# Substitutions in a minibinder against an ABC-three component system protein

The target is an ABC-three component system protein from the Bacillus cereus group.

Target sequence: MMDYPSQQANSIHNIGRDQYNQFNYHDSPIIIDPIEMGNLINSFYENIDQLEQQLEILVIKRTEIHIKNELNGMSDDYFETAIKEYLPDFEQIRLFLGDSRNRTHNKRYKYIVREINAKLSAYKNRYPDFNEAFEVLTSNYIQNLHVNFEKKTLVRTFFAYMYFTCDVGKNKVG

Starting binder: SLPGVSEKDLKIFGEFVEKMGRIWDYLQKNAKSVDEMMEEFLENYKKNRDELKKKLPPKAFRKLLKIYLKEIIKKFIKLQ

Computed backbone of the complex, before any changes:
Amino acid sequence: MMDYPSQQANSIHNIGRDQYNQFNYHDSPIIIDPIEMGNLINSFYENIDQLEQQLEILVIKRTEIHIKNELNGMSDDYFETAIKEYLPDFEQIRLFLGDSRNRTHNKRYKYIVREINAKLSAYKNRYPDFNEAFEVLTSNYIQNLHVNFEKKTLVRTFFAYMYFTCDVGKNKVG
Amino acid sequence: SLPGVSEKDLKIFGEFVEKMGRIWDYLQKNAKSVDEMMEEFLENYKKNRDELKKKLPPKAFRKLLKIYLKEIIKKFIKLQ
């Protein structure tokens, strides 16, 4: 597709900008800016009810995640380094994505989840197990972004979150 | 430094932390599973949190409980 200066200028006004924003984020994972993440963390730790809710979620999720790990063939060693390492940030991500002020980020998250599930389905017969397929997918996203260390960590955090929250991978129904 | 938290408040809080530590140690040794340990600990936390709330001024309670909760979350994460 060839870019033309006059057509680019016409698409930059407010309505055209919204459409460009949608196209631009389809090809990359959601990355929460480190400053926004810091602000979210500070707000979270000022609310006792949210801290107590995190404890309750950790109790409930432990049983569900063990079942999910068996269903997907997720090894204990890979789970520790690829998923559990990022657990401290998951509740903050959930709260961020659930906030009505962050609807655009939630929309991007959902698009990325669909893409990741499609790619994992396509990888089913190309890689020996889920661990390798998931690691290859995560690494490909990181390599394609040409980003600094902090953004690479955020990408891994989001991939771990997607698995842990049952948006990505096989899950037991009921 | 904890502005608005007296020495008396710290003593009361310390008794809460010690009791919860004994409950943790007991459950770690005697619970039938990690899931049971976490469920029973959370139940005991809620009971003892409510008793602590009665013993502390509201501002001190909020400050001290926030610190405690951050540490317990770290412990629960390690059990995952």

All structures and binding effects here are computed, not measured.

## Step 1: Tyr45→Arg/Ile73→Phe

The starting binder is the first reference. Its Tyr45 hydrogen-bonds to target Glu52, and its Ile73 rests against target Leu51, Gln54 and Leu55.

By the model's reckoning, the variant is a weaker binder than the reference. No reliable pose emerges. A lost hydrogen bond or crowding at position 73 could be responsible.

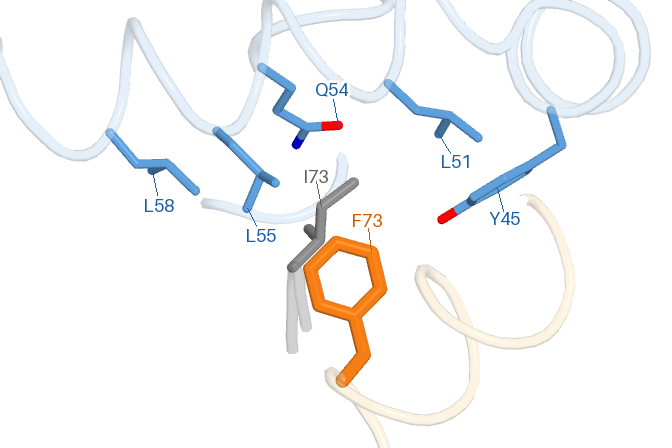
Ile73→Phe laid onto the earlier pose, with the old side chain gray, the new one orange, and target residues including Leu51, Gln54 and Leu55 blue. These views use one predicted model apiece and draw its polar contacts as dashes; the text goes by what most predictions agree on, which may be fewer bonds.

## Step 2: Leu69→Ala

Leu69, in the binder's third helix, touches target Ile48, Leu51 and Glu52.

Per the model, the substitution probably impairs recognition of the target. The binder's placement becomes uncertain, plausibly because alanine is too short to cover this largely hydrophobic patch.

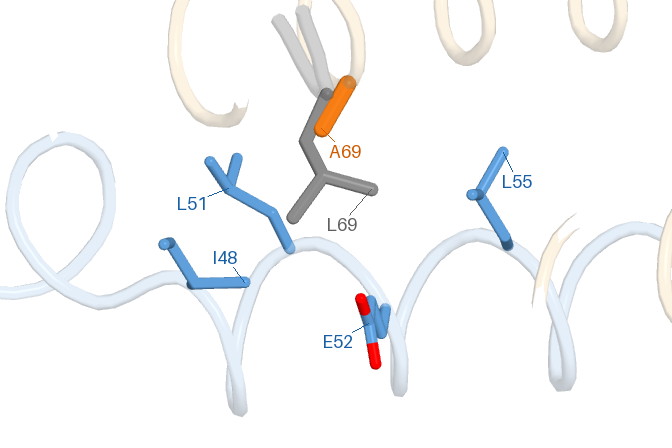
Leu69→Ala beside target Ile48, Leu51, Glu52 and Leu55.

## Step 3: Trp24→Tyr/Val34→Ile/Leu69→Phe/Gln80→Phe

Binder Trp24 has no steady target contact, Val34 touches target Arg62, and Leu69 covers the patch just described. The terminal Gln80 meets target Leu58, Arg62, Lys84 and Leu87, hydrogen-bonding to the Leu58 backbone.

In the prediction, these substitutions render the binder far stickier toward the target, and the variant becomes the reference.

Phe80 gives up that hydrogen bond but additionally reaches target Lys61, Ile65 and Phe164, while its backbone bonds to target His66. Phe69 touches target Leu51 and Glu52, Ile34 keeps the same partner, and Tyr24 stays off the interface. Burying the terminal ring is a likely source of the gain, though no substitution is tested alone.

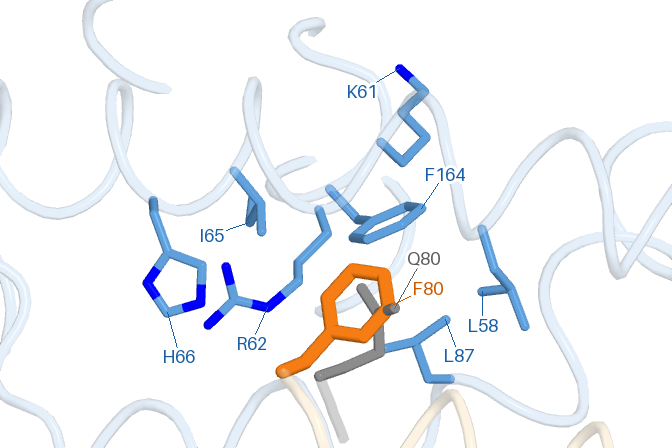
Gln80→Phe among target Leu58, Arg62, Ile65, Leu87 and Phe164.

## Step 4: Arg49→Ile/Arg62→Gln/Phe69→Tyr/Phe76→Tyr

Binder Arg49 forms a salt bridge with target Glu52, and binder Arg62 touches target Ile48. Phe69 lies on target Leu51 and Glu52, and Phe76 on target Leu55, Leu58 and Val59.

For the modelled complex, this is a strongly affinity-reducing change. It yields no dependable pose. Removing a salt bridge and bringing hydroxyls onto hydrophobic surface may both be costly.

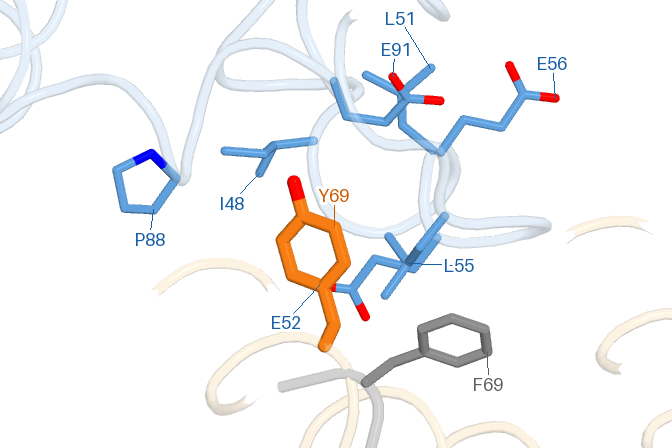
Phe69→Tyr near target Ile48, Leu51, Glu52 and Leu55.

## Step 5: Leu65→Met

Leu65, in the binder's third helix, leans on target Ile48.

What the substitution does to predicted binding is improve it, so it joins the reference. Met65 itself has no steady target contact, but binder Phe61 now reaches target Ile48, and binder Ile73 regains target Leu51. Flexible methionine may let its neighbours settle closer.

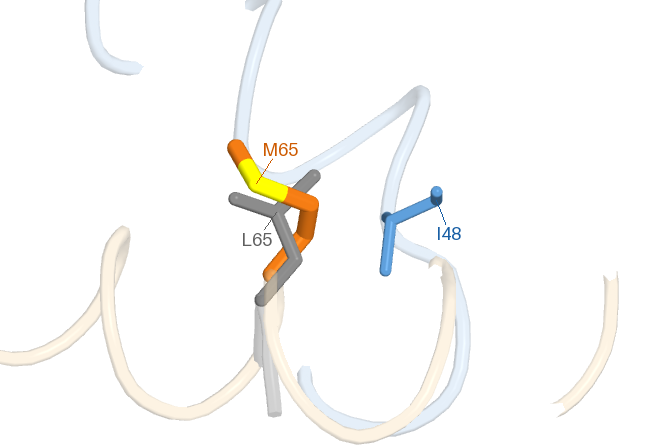
Leu65→Met with target Ile48.

## Step 6: Asp35→Leu/Ile73→Glu/Leu79→Met/Phe80→Leu

Binder Asp35 pairs with target Arg62 and hydrogen-bonds to target Thr63. Ile73 sits against target Leu51 and Leu55, Leu79 has a backbone hydrogen bond to target Arg62, and Phe80 fills the pocket around target Phe164.

The model rates this variant a far weaker binder, and cannot place it reliably. Likely costs include the lost salt bridge, a charge among leucines and a less filled pocket.

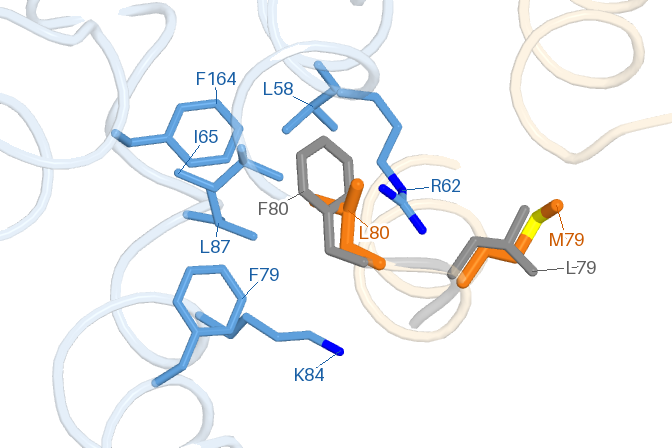
Leu79→Met/Phe80→Leu near target Leu58, Arg62, Leu87 and Phe164.

## Step 7: Met38→Arg/Phe69→Leu

Met38, in the binder's second helix, touches target Val59 and Arg62. Phe69 covers target Ile48, Leu51 and Glu52.

According to the model, the pair probably impairs recognition. Arg38 keeps methionine's partners but puts positive charge beside target Arg62, while Leu69 misses target Ile48. Repulsion and thinner packing could each contribute.

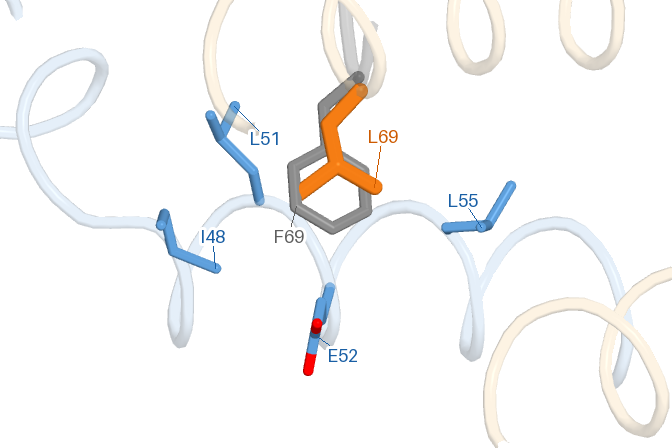
Phe69→Leu beside target Ile48, Leu51, Glu52 and Leu55.

## Step 8: Glu39→Leu/Ile73→Thr

Binder Glu39 touches target Val59, and Ile73 contacts target Leu51, Gln54 and Leu55.

As computed, the binder becomes much less sticky. No trustworthy pose remains to explain why, although small, polar threonine seems a poor match for the target's leucines.

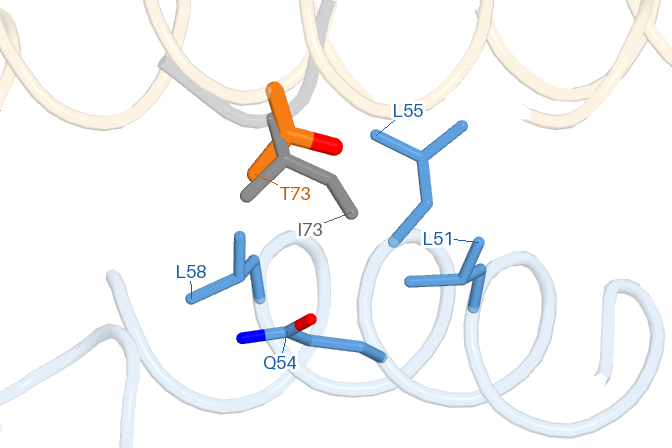
Ile73→Thr laid onto the earlier pose near target Leu51, Gln54, Leu55 and Leu58.

## Step 9: Tyr45→Val/Lys66→Met/Phe69→Tyr/Ile77→Phe

Binder Tyr45 and Phe69 both touch target Glu52, and Lys66 forms a salt bridge with target Glu46. Ile77 meets target Leu58, Lys84, Leu87 and Pro88.

The combination is predicted to be affinity-reducing. Tyr69 gains a hydrogen bond to target Glu52 and Met66 reaches target Leu51. However, Val45 loses contact, the Glu46 salt bridge disappears, and Phe77 misses target Lys84. The new contacts apparently fail to repay those losses.

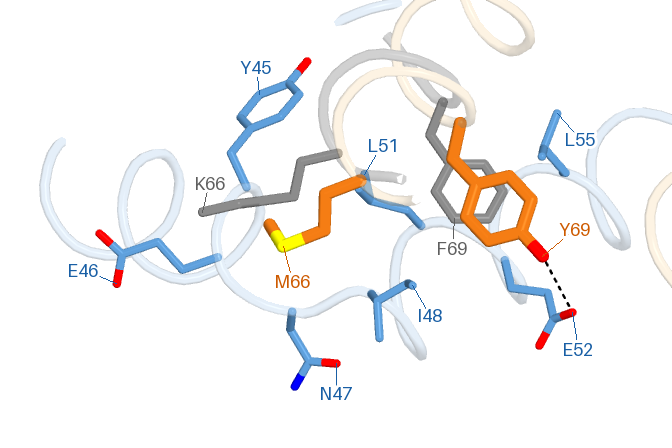
Lys66→Met/Phe69→Tyr near target Glu46, Ile48, Leu51 and Glu52.

## Step 10: Glu39→Trp

Glu39, in the binder's second helix, lies against target Val59.

Relative to the reference, the substitution sharply reduces predicted binding. Trp39 adds target Ile60, but binder Tyr45 and Arg49 lose their packing against target Glu52, and the tyrosine's hydrogen bond goes too. The bulky ring may nudge the helix away from these more valuable contacts.

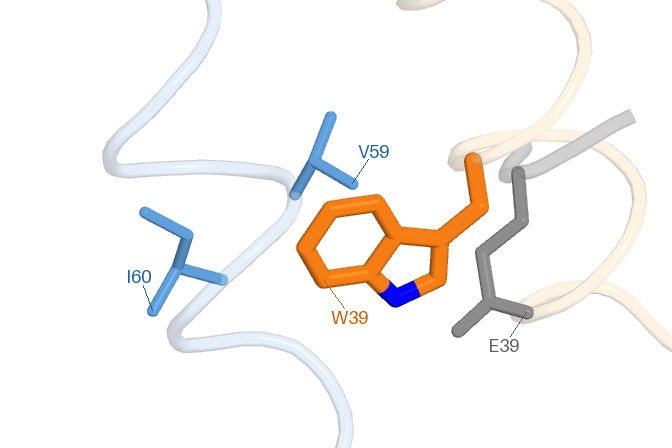
Glu39→Trp beside target Val59 and Ile60.

## Step 11: Arg49→Phe/Phe61→His/Phe76→Leu/Lys78→Asn

Binder Arg49 pairs with target Glu52, Phe61 touches target Ile48, and Phe76 covers target Leu55, Leu58 and Val59. Lys78 makes a backbone hydrogen bond to target Lys84.

By the model's estimate, this is a far weaker binder. The pose shifts: His61 and Asn78 lose steady contact, Leu76 misses target Val59, and Phe49 touches target Glu52 without a salt bridge. Binder Asp35, Met38 and Glu39 also lose contacts, suggesting disruption across the interface.

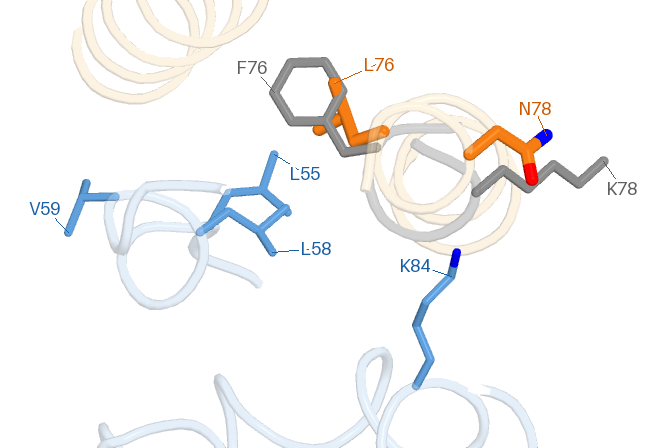
Phe76→Leu/Lys78→Asn with target Leu55, Leu58, Val59 and Lys84.

## Step 12: Ile34→Val/Tyr45→Ile/Phe76→Tyr/Phe80→Ala

Binder Ile34 touches target Arg62, and Tyr45 bonds to target Glu52. Phe76 and Phe80 occupy hydrophobic sites adjoining target Leu58.

Per the model, recognition probably suffers badly. No convincing pose is found. Emptying the terminal pocket is a plausible cause, but the other substitutions may share the blame.

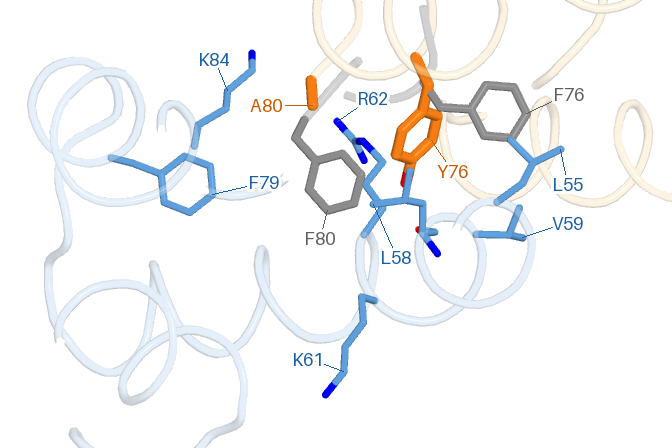
Phe76→Tyr/Phe80→Ala laid onto the earlier pose near target Leu55, Leu58, Val59 and Arg62.

## Step 13: Asp35→Asn/Lys70→Gln/Phe76→Tyr/Phe80→Ala

Binder Asp35 pairs with target Arg62, Lys70 rests on the target's Tyr45, and both phenylalanines again adjoin target Leu58.

These substitutions leave the modelled binder far less sticky. Its position is unresolved. The overlap with step 12 casts suspicion on Phe76→Tyr/Phe80→Ala, though neutralizing Asp35 could also matter.

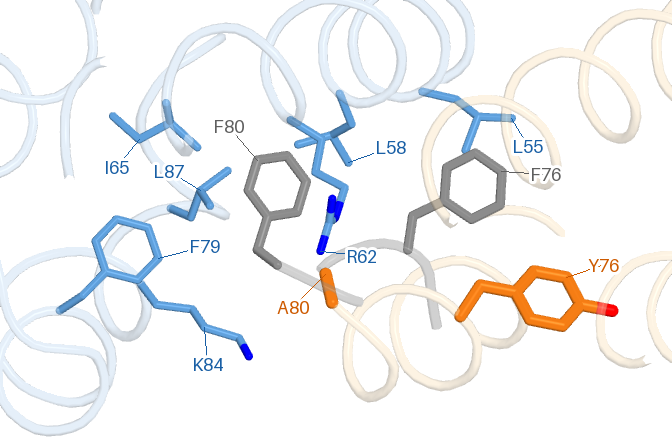
Phe76→Tyr/Phe80→Ala laid onto the earlier pose near target Leu55, Leu58, Ile65 and Leu87.

## Step 14: Phe13→Tyr/Leu79→Val

Phe13, in the binder's first helix, has no steady target contact. Leu79 makes a backbone hydrogen bond to target Arg62.

In the computed complex, this is an affinity-enhancing change, and it becomes the reference. Tyr13 stays off the target and Val79 keeps the bond. New backbone hydrogen bonds link binder Ile77 to target Lys84 and binder Phe80 to target Arg62. The binder's tail may sit better, but neither substitution can be credited alone.

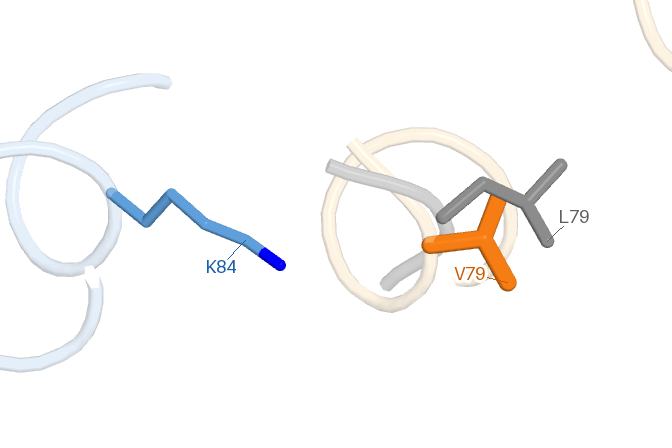
Leu79→Val with target Lys84.

## Step 15: Asp35→Asn/Phe61→Asn/Lys70→His/Phe80→Met

Binder Asp35, Phe61 and Lys70 meet target Arg62, Ile48 and Tyr45 respectively. Phe80 sits in its pocket, which now includes target Phe79.

The set greatly reduces expected binding. With no reliable pose, the cause is uncertain, though lost charge pairing and aromatic packing are reasonable suspects.

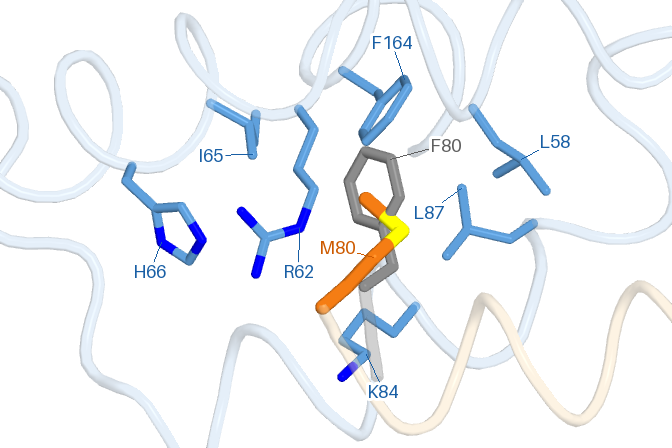
Phe80→Met among target Leu58, Arg62, Ile65, Leu87 and Phe164.

## Step 16: Ile34→Val/Leu42→Tyr/Phe69→Leu/Phe76→Leu

Binder Ile34 touches target Arg62, Leu42 and Phe76 both meet target Leu55 and Val59, and Phe69 covers the patch around target Ile48.

The model judges the variant a much weaker binder. Val34 and Tyr42 keep their partners, but Leu69 loses target Ile48 and Leu76 loses target Val59. The salt bridge from binder Lys46 to target Glu56 also breaks. The leucines may lack reach, while Tyr42 may crowd its neighbours.

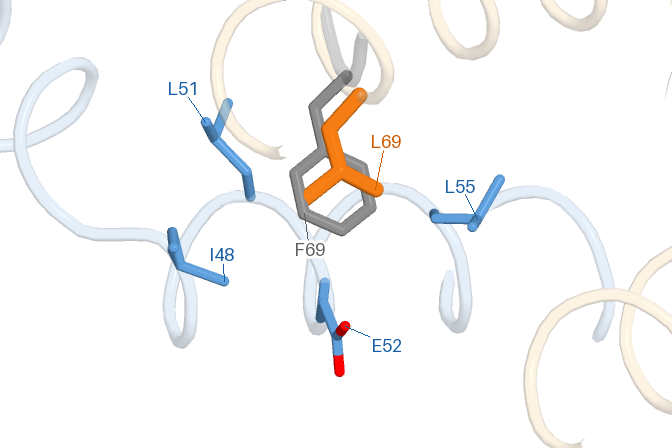
Phe69→Leu near target Ile48, Leu51, Glu52 and Leu55.

## Step 17: Lys78→Tyr

Lys78, near the end of the binder's third helix, makes a backbone hydrogen bond to target Lys84.

Per the model, the substitution probably impairs recognition severely. Tyr78 keeps that bond, while binder Phe80 loses its backbone bond to target His66. The contacts do not fully explain so large a drop.

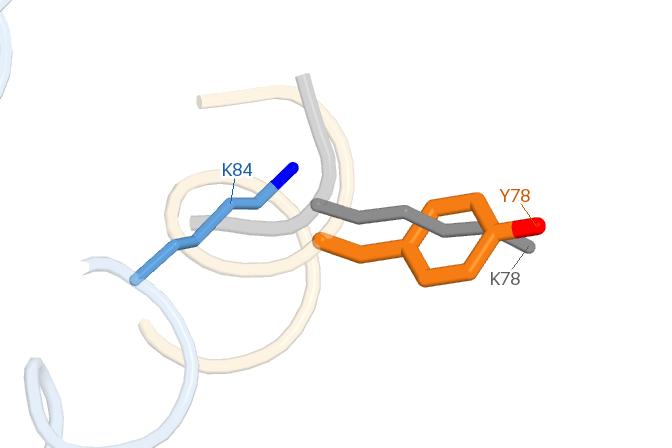
Lys78→Tyr beside target Lys84.

## What this target wants from a binder

The best design comes from step 14 and is predicted to bind far better than the start, with a confidently modelled interface. It carries Phe13→Tyr/Trp24→Tyr/Val34→Ile/Leu65→Met/Leu69→Phe/Leu79→Val/Gln80→Phe.

Final binder: SLPGVSEKDLKIYGEFVEKMGRIYDYLQKNAKSIDEMMEEFLENYKKNRDELKKKLPPKAFRKLMKIYFKEIIKKFIKVF

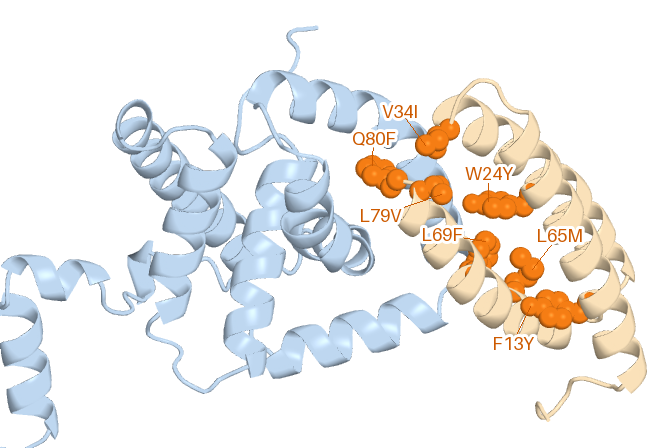
The final complex, with the target pale blue, the binder pale orange and side chains that differ from the start as orange spheres.

The predictions favor a hydrophobic binder face along target Ile48, Leu51, Leu55, Leu58 and Val59. That means phenylalanine at binder positions 69 and 76, and aliphatic side chains at 38, 42, 73 and 77. They also favor a terminal Phe80 in the pocket by target Ile65, Leu87 and Phe164, with backbone hydrogen bonds holding the tail.

Around that core, they favor polar partners: binder Asp35 for target Arg62, binder Tyr45 and Arg49 for target Glu52, and binder Lys46 and Lys66 for target Glu56 and Glu46 respectively. Most of these preferences are inferred from grouped substitutions, whereas binder Met65 and Lys78 have support from single ones.

The predictions argue most directly against alanine at 69, tryptophan at 39 and tyrosine at 78. Less directly, they advise against shrinking the interface phenylalanines, making position 73 or 76 more polar, and placing positive charge beside target Arg62.